# Side-chain edits in a minibinder designed against a Gloeothece DUF29 protein

The target is a DUF29 domain-containing protein from Gloeothece.

Target sequence: MQTYDGDFYQWTVEQAQALRQRDLDSLDWDNLIEEIESLGKSDYARVSSKVMRIIQHKLKIDYVAIPECIKHWQHEIKVWQKDIKRQISPSMIRKLLVDLDELFLDAKDLVLDEYDVELPQECPYSLDELVSSEKR

Starting binder sequence: NSDEFQFGDDDDSIAALIFRSLLSDFSPNPKYRKQLQPFADELEKNNGALSRESFDEFMKLARKFVKEEAQ

Backbone model:
Amino acid sequence: MQTYDGDFYQWTVEQAQALRQRDLDSLDWDNLIEEIESLGKSDYARVSSKVMRIIQHKLKIDYVAIPECIKHWQHEIKVWQKDIKRQISPSMIRKLLVDLDELFLDAKDLVLDEYDVELPQECPYSLDELVSSEKR
Amino acid sequence: NSDEFQFGDDDDSIAALIFRSLLSDFSPNPKYRKQLQPFADELEKNNGALSRESFDEFMKLARKFVKEEAQ
């Protein structure tokens, strides 16, 4: 059996085989747990980064408001909202709400790096506004 | 007044997912459950409908709860 550090691809093949056979004694429990947790963290990051980009673009639409850019920014938001609808899960909702202030500050920094505008001190958007294409 | 949201008629909507997920996460704590119960009661009594004002208040309250827990 290949070690996790020596040949990662072979390790995944062998661990998957051990799981299929329910061979508990051959399982690398610590590394399997770490890889499963890493998949979950990566999955959340994919959703949370899109939420941050939606905040950034809503801030640009609402406060930078360059007429020639608004349709493009709205389109990008719609694309990200479609991706989020497919990717979001119930367990992510609370975590996104916990992270919302941080995501807003990151988005605000990106807008202020590019534009000289005044932006709100707190996120003016609710989570449902950010992740849903429906106005509410 | 405002329009009603029909969460029960669209069980796969993002708003319904958000409402159900947050209600489930906070309801085990009696402090939060007491404050959230009126929203669950409204939804049940109105066949899955929640007023816009009630949903917005729910979202404000849930955001307040997560901030209190972060302290």
């Amino acid at each position: 059996m290949q070690t996790y550090d020596g040949d990662f691809y072979q390790w995944t093949v062998e661990q998957a085989q051990a799981l299929r056979q329910r061979d508990l004694d051959s399982l690398d429990w610590d590394n399997l747990i770490e890889e499963i947790e890493s998949l979950g963290k990566s999955d959340y990051a994919r959703v949370s980064s899109k939420v941050m980009r939606i905040i950034q673009h809503k801030l640009k639409i609402d406060y930078v408001a360059i007429p020639e850019c608004i349709k493009h920014w709205q389109h990008e938001i719609k694309v990200w909202q479609k991706d989020i609808k497919r990717q979001i899960s119930p367990s992510m909702i609370r975590k996104l709400l916990v992270d919302l202030d941080e995501l807003f500050l990151d988005a605000k920094d990106l807008v202020l790096d590019e534009y000289d505008v005044e932006l709100p001190q707190e996120c003016p958007y609710s989570l449902d506004e950010l992740v849903s294409s429906e106005k509410r | 007044n405002s329009d009603e949201f029909q969460f029960g008629d669209d069980d796969d909507s993002i708003a319904a997912l958000i409402f159900r997920s947050l209600l489930s996460d906070f309801s085990p704590n009696p402090k939060y459950r007491k404050q959230l119960q009126p929203f669950a009661d409204e939804l049940e009594k109105n066949n899955g409908a929640l007023s816009r004002e009630s949903f917005d208040e729910f979202m404000k309250l849930a955001r307040k709860f997560v901030k209190e827990e972060a302290q």

All structures and outcomes here are computed predictions, and none has been confirmed by experiment.

## Asp12 to Glu

With Asp12 to Glu, the binder is predicted to grip the target about as well as its parent, the best design so far. Either acidic side chain at this loop position only grazes target Lys85. Asp12 stays.

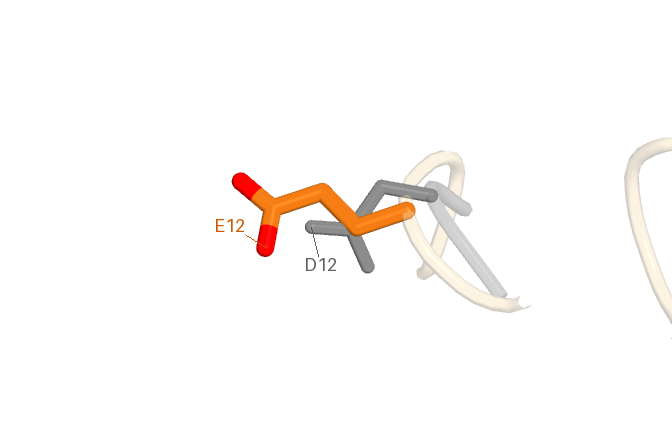
Asp12 to Glu, with the old side chain gray and the new one orange; target residues, blue in close-ups, are too distant to be drawn here. Each close-up shows one of several predicted models, with close polar atoms joined by dashes; some don't hold up in repeat predictions, and the text doesn't count them.

## Ala15 to Arg

Once Ala15 is changed to Arg, the modelled interaction is strengthened. Alanine at this helix 1 position makes no steady contact, whereas arginine forms salt bridges with target Asp128 and Glu134. Binder Arg52 also comes to rest against target Arg136. The gain probably reflects new polar contact with an acidic patch, and this variant becomes the parent.

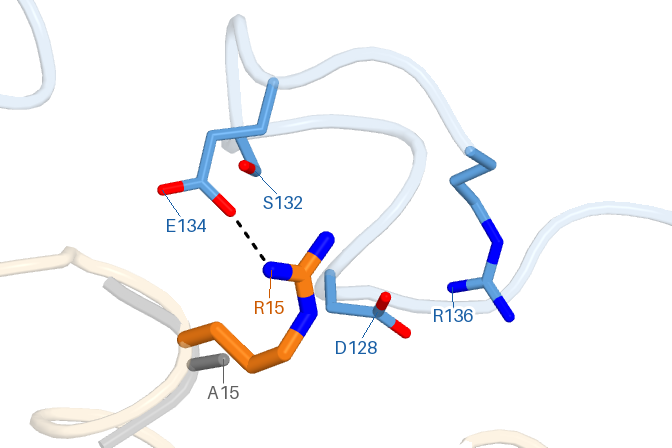
Ala15 to Arg, with target Asp128, Ser132, Glu134 and Arg136.

## Glu4 to Phe and Ile18 to Met

Together, Glu4 to Phe and Ile18 to Met make no appreciable difference to predicted binding. Strand position 4 has no lasting contact in either form. In helix 1, Met18 keeps the isoleucine's contacts with target Ile93 and Asp128 and adds Leu127 and Val131. Losses elsewhere may offset this, as binder Arg52 leaves target Arg136 and binder Arg63 leaves target Leu97. Neither edit is kept.

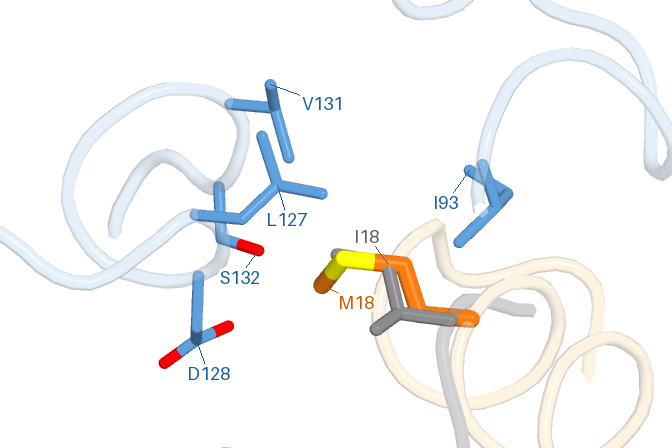
Ile18 to Met, with target Ile93, Leu127, Asp128, Val131 and Ser132.

## Lys67 to Glu

The Lys67 to Glu variant is expected to bind much as before. A salt bridge from helix 3 to target Asp101 gives way to neighbouring negative charges, and the contacts do not explain why this is tolerated. The parent keeps Lys67.

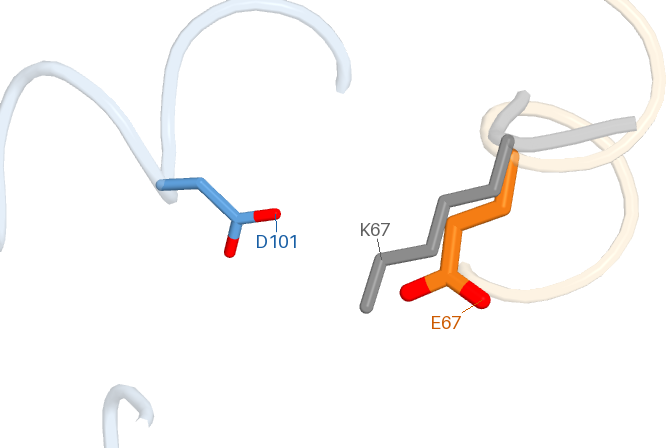
Lys67 to Glu, beside target Asp101.

## Glu69 to Asp

With Glu69 to Asp, the computed grip is about the same. The shorter acid in helix 3 still forms a salt bridge with target Arg94, which may be why little changes, although binder Leu22 loses contact with that arginine. Glu69 stays.

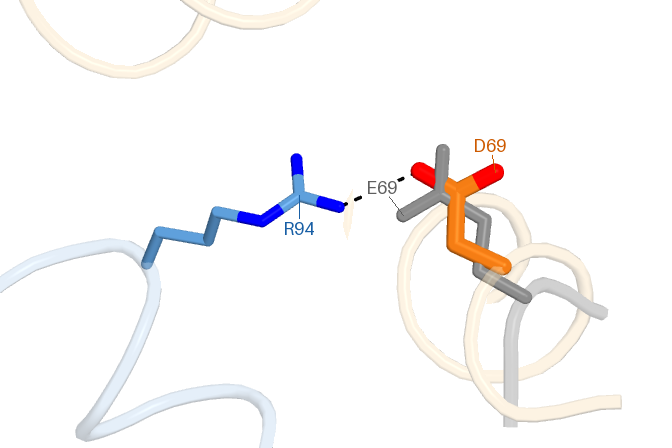
Glu69 to Asp, beside target Arg94.

## Asp25 to Glu and Arg52 to Asp

Once Asp25 to Glu and Arg52 to Asp are made, the predicted interaction is undermined. In helix 1, Glu25 lies against target Arg94 as aspartate does and adds a salt bridge. In helix 3, Asp52 retains little of the arginine's contact with target Arg136, and binder Ile14 loses its contact with target Ile88. This variant alone cannot assign the loss to either edit, and both are dropped.

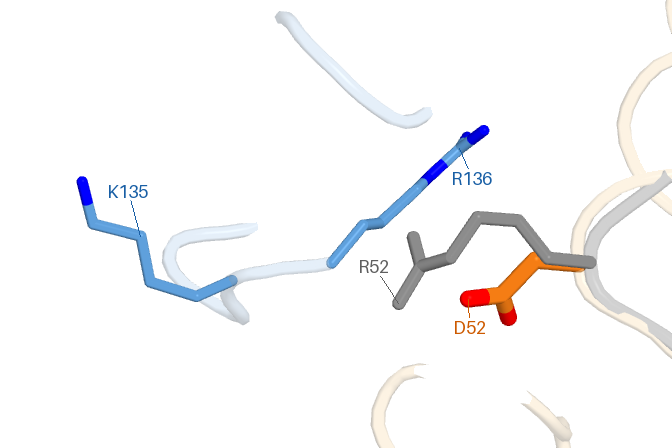
Arg52 to Asp, with target Lys135 and Arg136.

## Leu22 to Tyr and Arg52 to Lys

Leu22 to Tyr with Arg52 to Lys makes predicted binding far worse. In the parent, Leu22 of helix 1 nestles among target Ile93, Arg94 and Leu97, while binder Arg52 meets target Arg136. The variant cannot be placed reliably on the target. A bulkier, more polar ring may fit poorly in the leucine's site, but the edits are not separated. The parent is retained.

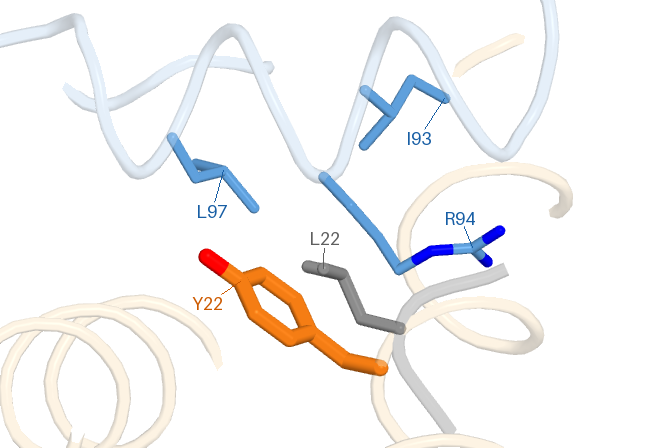
Leu22 to Tyr, with target Ile93, Arg94 and Leu97.

## Arg15 to Ser

The Arg15 to Ser variant is predicted to bind about as tightly as the parent. Salt bridges to target Asp128 and Glu134 are exchanged for hydrogen bonds to Asp128 and Ser132. This suggests that a neutral hydrogen-bond donor can serve here as well as a positive charge. Arg15 is carried forward.

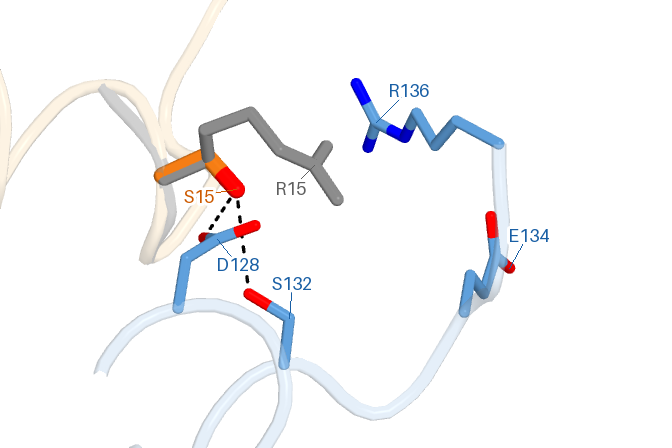
Arg15 to Ser, with target Asp128, Ser132, Glu134 and Arg136.

## Ile14 to Phe

With Ile14 to Phe, the modelled grip is far worse. Ile14, in helix 1, sits against target Ile88, Val131 and Ser132. In the variant the binder shifts, and its phenylalanine instead meets target Trp11, Thr12, Gln15, Ala16 and Leu32. Binder Arg52 loses target Arg136, and binder Arg63 loses target Leu97 and Leu100. The ring is plausibly too large for the original site. Ile14 stays.

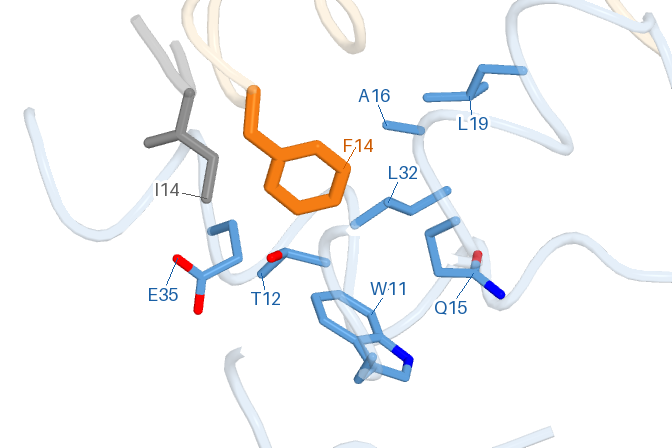
Ile14 to Phe, with the old binder laid onto the new pose, near target Trp11, Thr12, Gln15, Ala16 and Leu32.

## Arg52 to Asp

Once Arg52 to Asp is made on its own, the predicted interaction is roughly preserved. Contact with target Arg136 again fades, and binder Ile14 again leaves target Ile88, so both contacts appear dispensable. The earlier loss therefore points to Asp25 to Glu, alone or in combination, although its added salt bridge offers no explanation. The parent is unchanged.

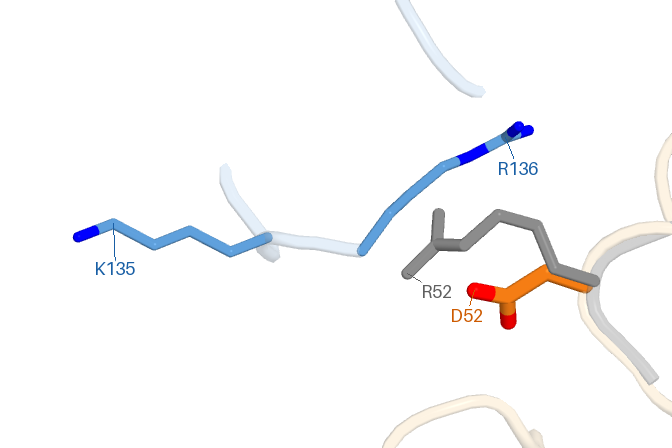
Arg52 to Asp, near target Lys135 and Arg136.

## Ser21 to Trp and Val66 to Met

Ser21 to Trp with Val66 to Met makes computed binding far worse. The parent's Ser21, in helix 1, fits against target Pro90 and Ile93 and hydrogen-bonds to the Pro90 backbone, while its Val66, in helix 3, covers target Leu97 and Val98. No dependable arrangement emerges for the variant. Tryptophan would remove the hydroxyl and probably crowd the site, but Met66 may contribute too. Both edits are discarded.

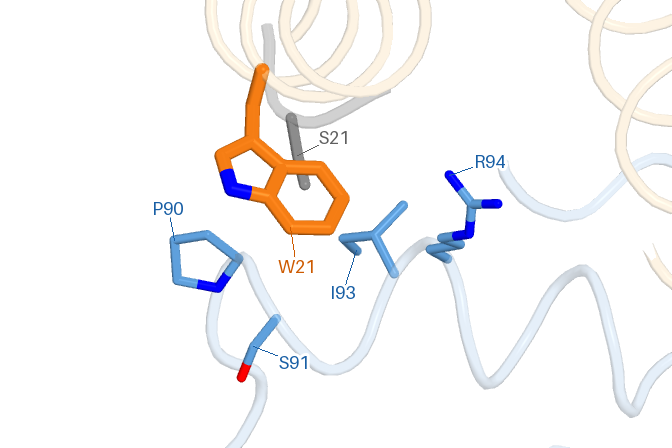
Ser21 to Trp, with the variant laid onto the earlier design's pose, near target Pro90, Ser91, Ile93 and Arg94.

## Leu17 to Met and Phe39 to Tyr

The variant carrying Leu17 to Met and Phe39 to Tyr is predicted to bind more tightly. Leu17, in helix 1, contacts only target Pro90, whereas the longer, flexible methionine spreads across Ile88, Ser89, Pro90 and Ile93. Position 39, in helix 2, has no steady contact either way. Binder Phe5 gains target Arg136, and binder Ile14 trades target Ile88 for Lys85. Broader packing by Met17 is a plausible cause, though neither edit is tested alone. This variant becomes the parent.

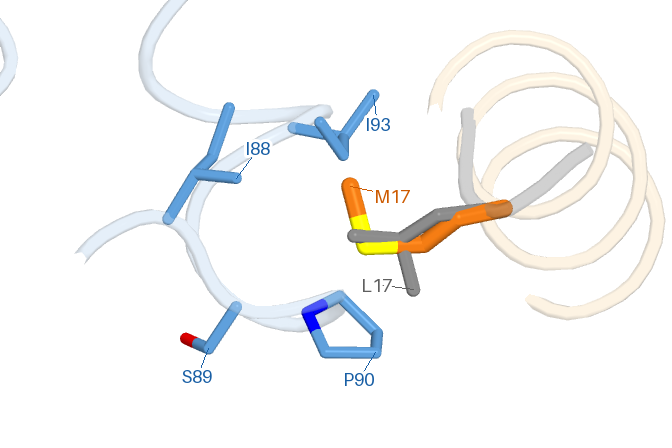
Leu17 to Met, with target Ile88, Ser89, Pro90 and Ile93.

## Arg15 to Asp and Asp25 to Tyr

With Arg15 to Asp and Asp25 to Tyr, the binder is expected to grip far worse. Position 15 now presents a negative charge to its former salt-bridge partners, target Asp128 and Glu134, and binder Asp56 also approaches target Asp128. Tyr25 keeps contact with target Arg94, but that arginine loses its packing with binder Phe26 and its salt bridge with binder Glu69. Repulsion and these lost contacts may both matter. Neither edit is kept.

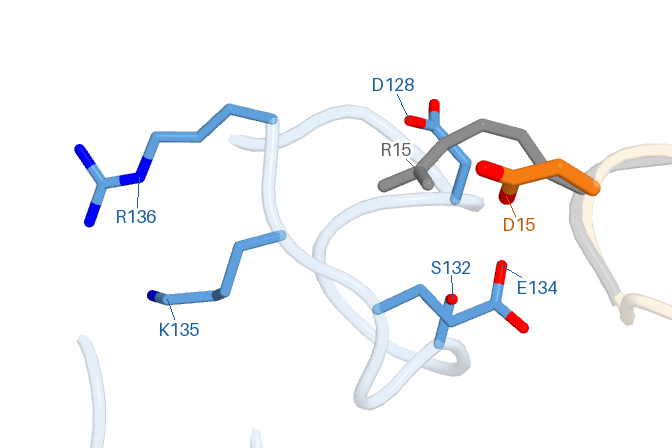
Arg15 to Asp, with target Asp128, Ser132, Glu134, Lys135 and Arg136.

## Arg15 to Asp

Once Arg15 to Asp is made alone, the modelled interaction is undermined. The arginine's salt bridges disappear, and binder Asp15 and Asp56 both lie near target Asp128. Since serine is tolerated here, repulsion is a likelier cause than the missing positive charge. The loss is smaller than in the preceding variant, suggesting that Tyr25 adds a cost there. Arg15 stays.

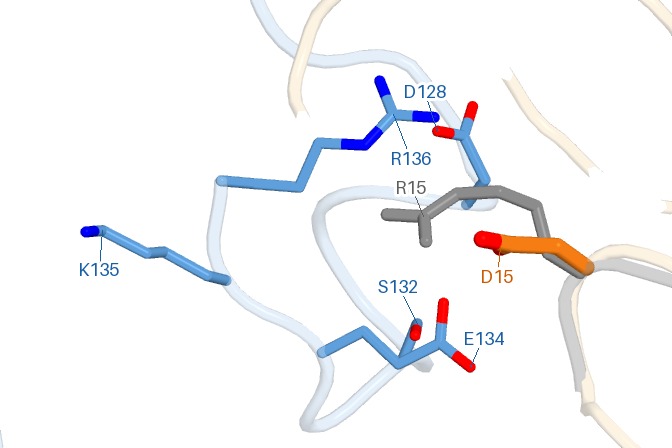
Arg15 to Asp, near target Asp128, Ser132, Glu134, Lys135 and Arg136.

## Ser13 to Asn

Ser13 to Asn leaves predicted binding essentially unchanged. The loop serine only brushes target Glu134 and asparagine makes no steady contact, so little seems to depend on this position. The edit is not carried forward.

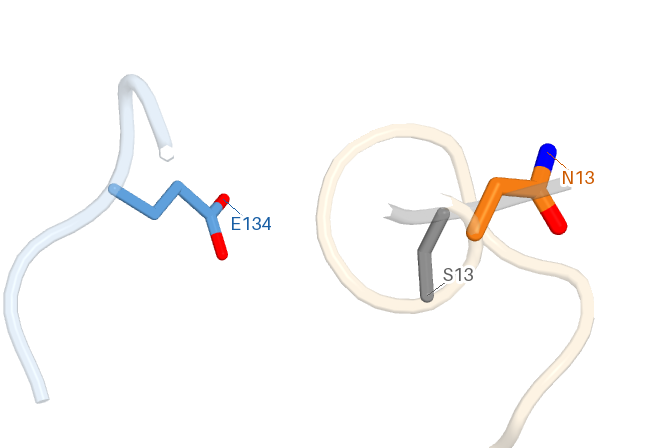
Ser13 to Asn, beside target Glu134.

## Asp56 to Asn and Met59 to Pro

The variant with Asp56 to Asn and Met59 to Pro is predicted to bind far more loosely. In the parent's helix 3, Asp56 forms a salt bridge with target Arg136, and Met59 lightly touches target Leu97, Leu127 and Asp128. The variant's placement is uncertain. Proline may disrupt the helix, and asparagine removes the bridging charge, but their effects cannot be separated. Both edits are dropped.

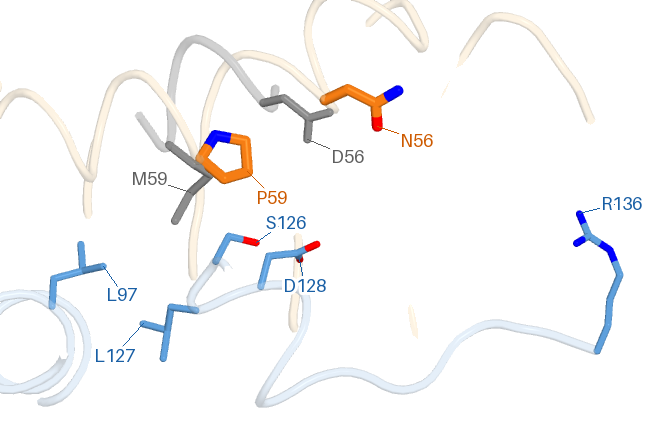
Met59 to Pro and Asp56 to Asn, with target Leu97, Ser126, Leu127, Asp128 and Arg136.

## Ala15 to Arg, Leu17 to Met and Phe39 to Tyr together

The best design overall carries Ala15 to Arg, Leu17 to Met and Phe39 to Tyr. It is predicted to bind far better than the starting binder, through a confidently modelled interface.

Final binder sequence: NSDEFQFGDDDDSIRAMIFRSLLSDFSPNPKYRKQLQPYADELEKNNGALSRESFDEFMKLARKFVKEEAQ

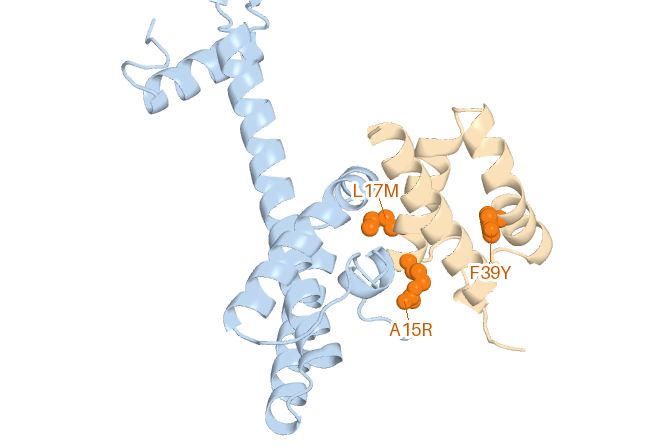
The whole final complex, with the target pale blue, the binder pale orange and side chains that differ from the start as orange spheres.

The predictions favor a helix 1 that lays nonaromatic hydrophobic side chains, here Ile14, Met17, Ile18 and Leu22, across target Ile88, Pro90, Ile93, Leu97 and Val131. Among them, the binder's small Ser21 reaches the backbone of target Pro90. Binder position 15 does best with a hydrogen-bond donor, arginine or serine, facing target Asp128.

Around this core, binder Asp25, Phe26 and Glu69 surround target Arg94. Binder Val66 covers target Leu97 and Val98, binder Arg63 and Lys67 pair with target Asp101, and binder Phe5, Arg52 and Asp56 meet target Arg136. Binder positions 52 and 67 each tolerate charge reversal, and positions 12, 13 and 69 accept conservative edits.

The predictions disfavor phenylalanine at binder position 14 and aspartate at 15. Less certainly, because the evidence comes from paired edits, they favor keeping Asp25 and avoiding large aromatic side chains at 21 and 22 and proline within helix 3.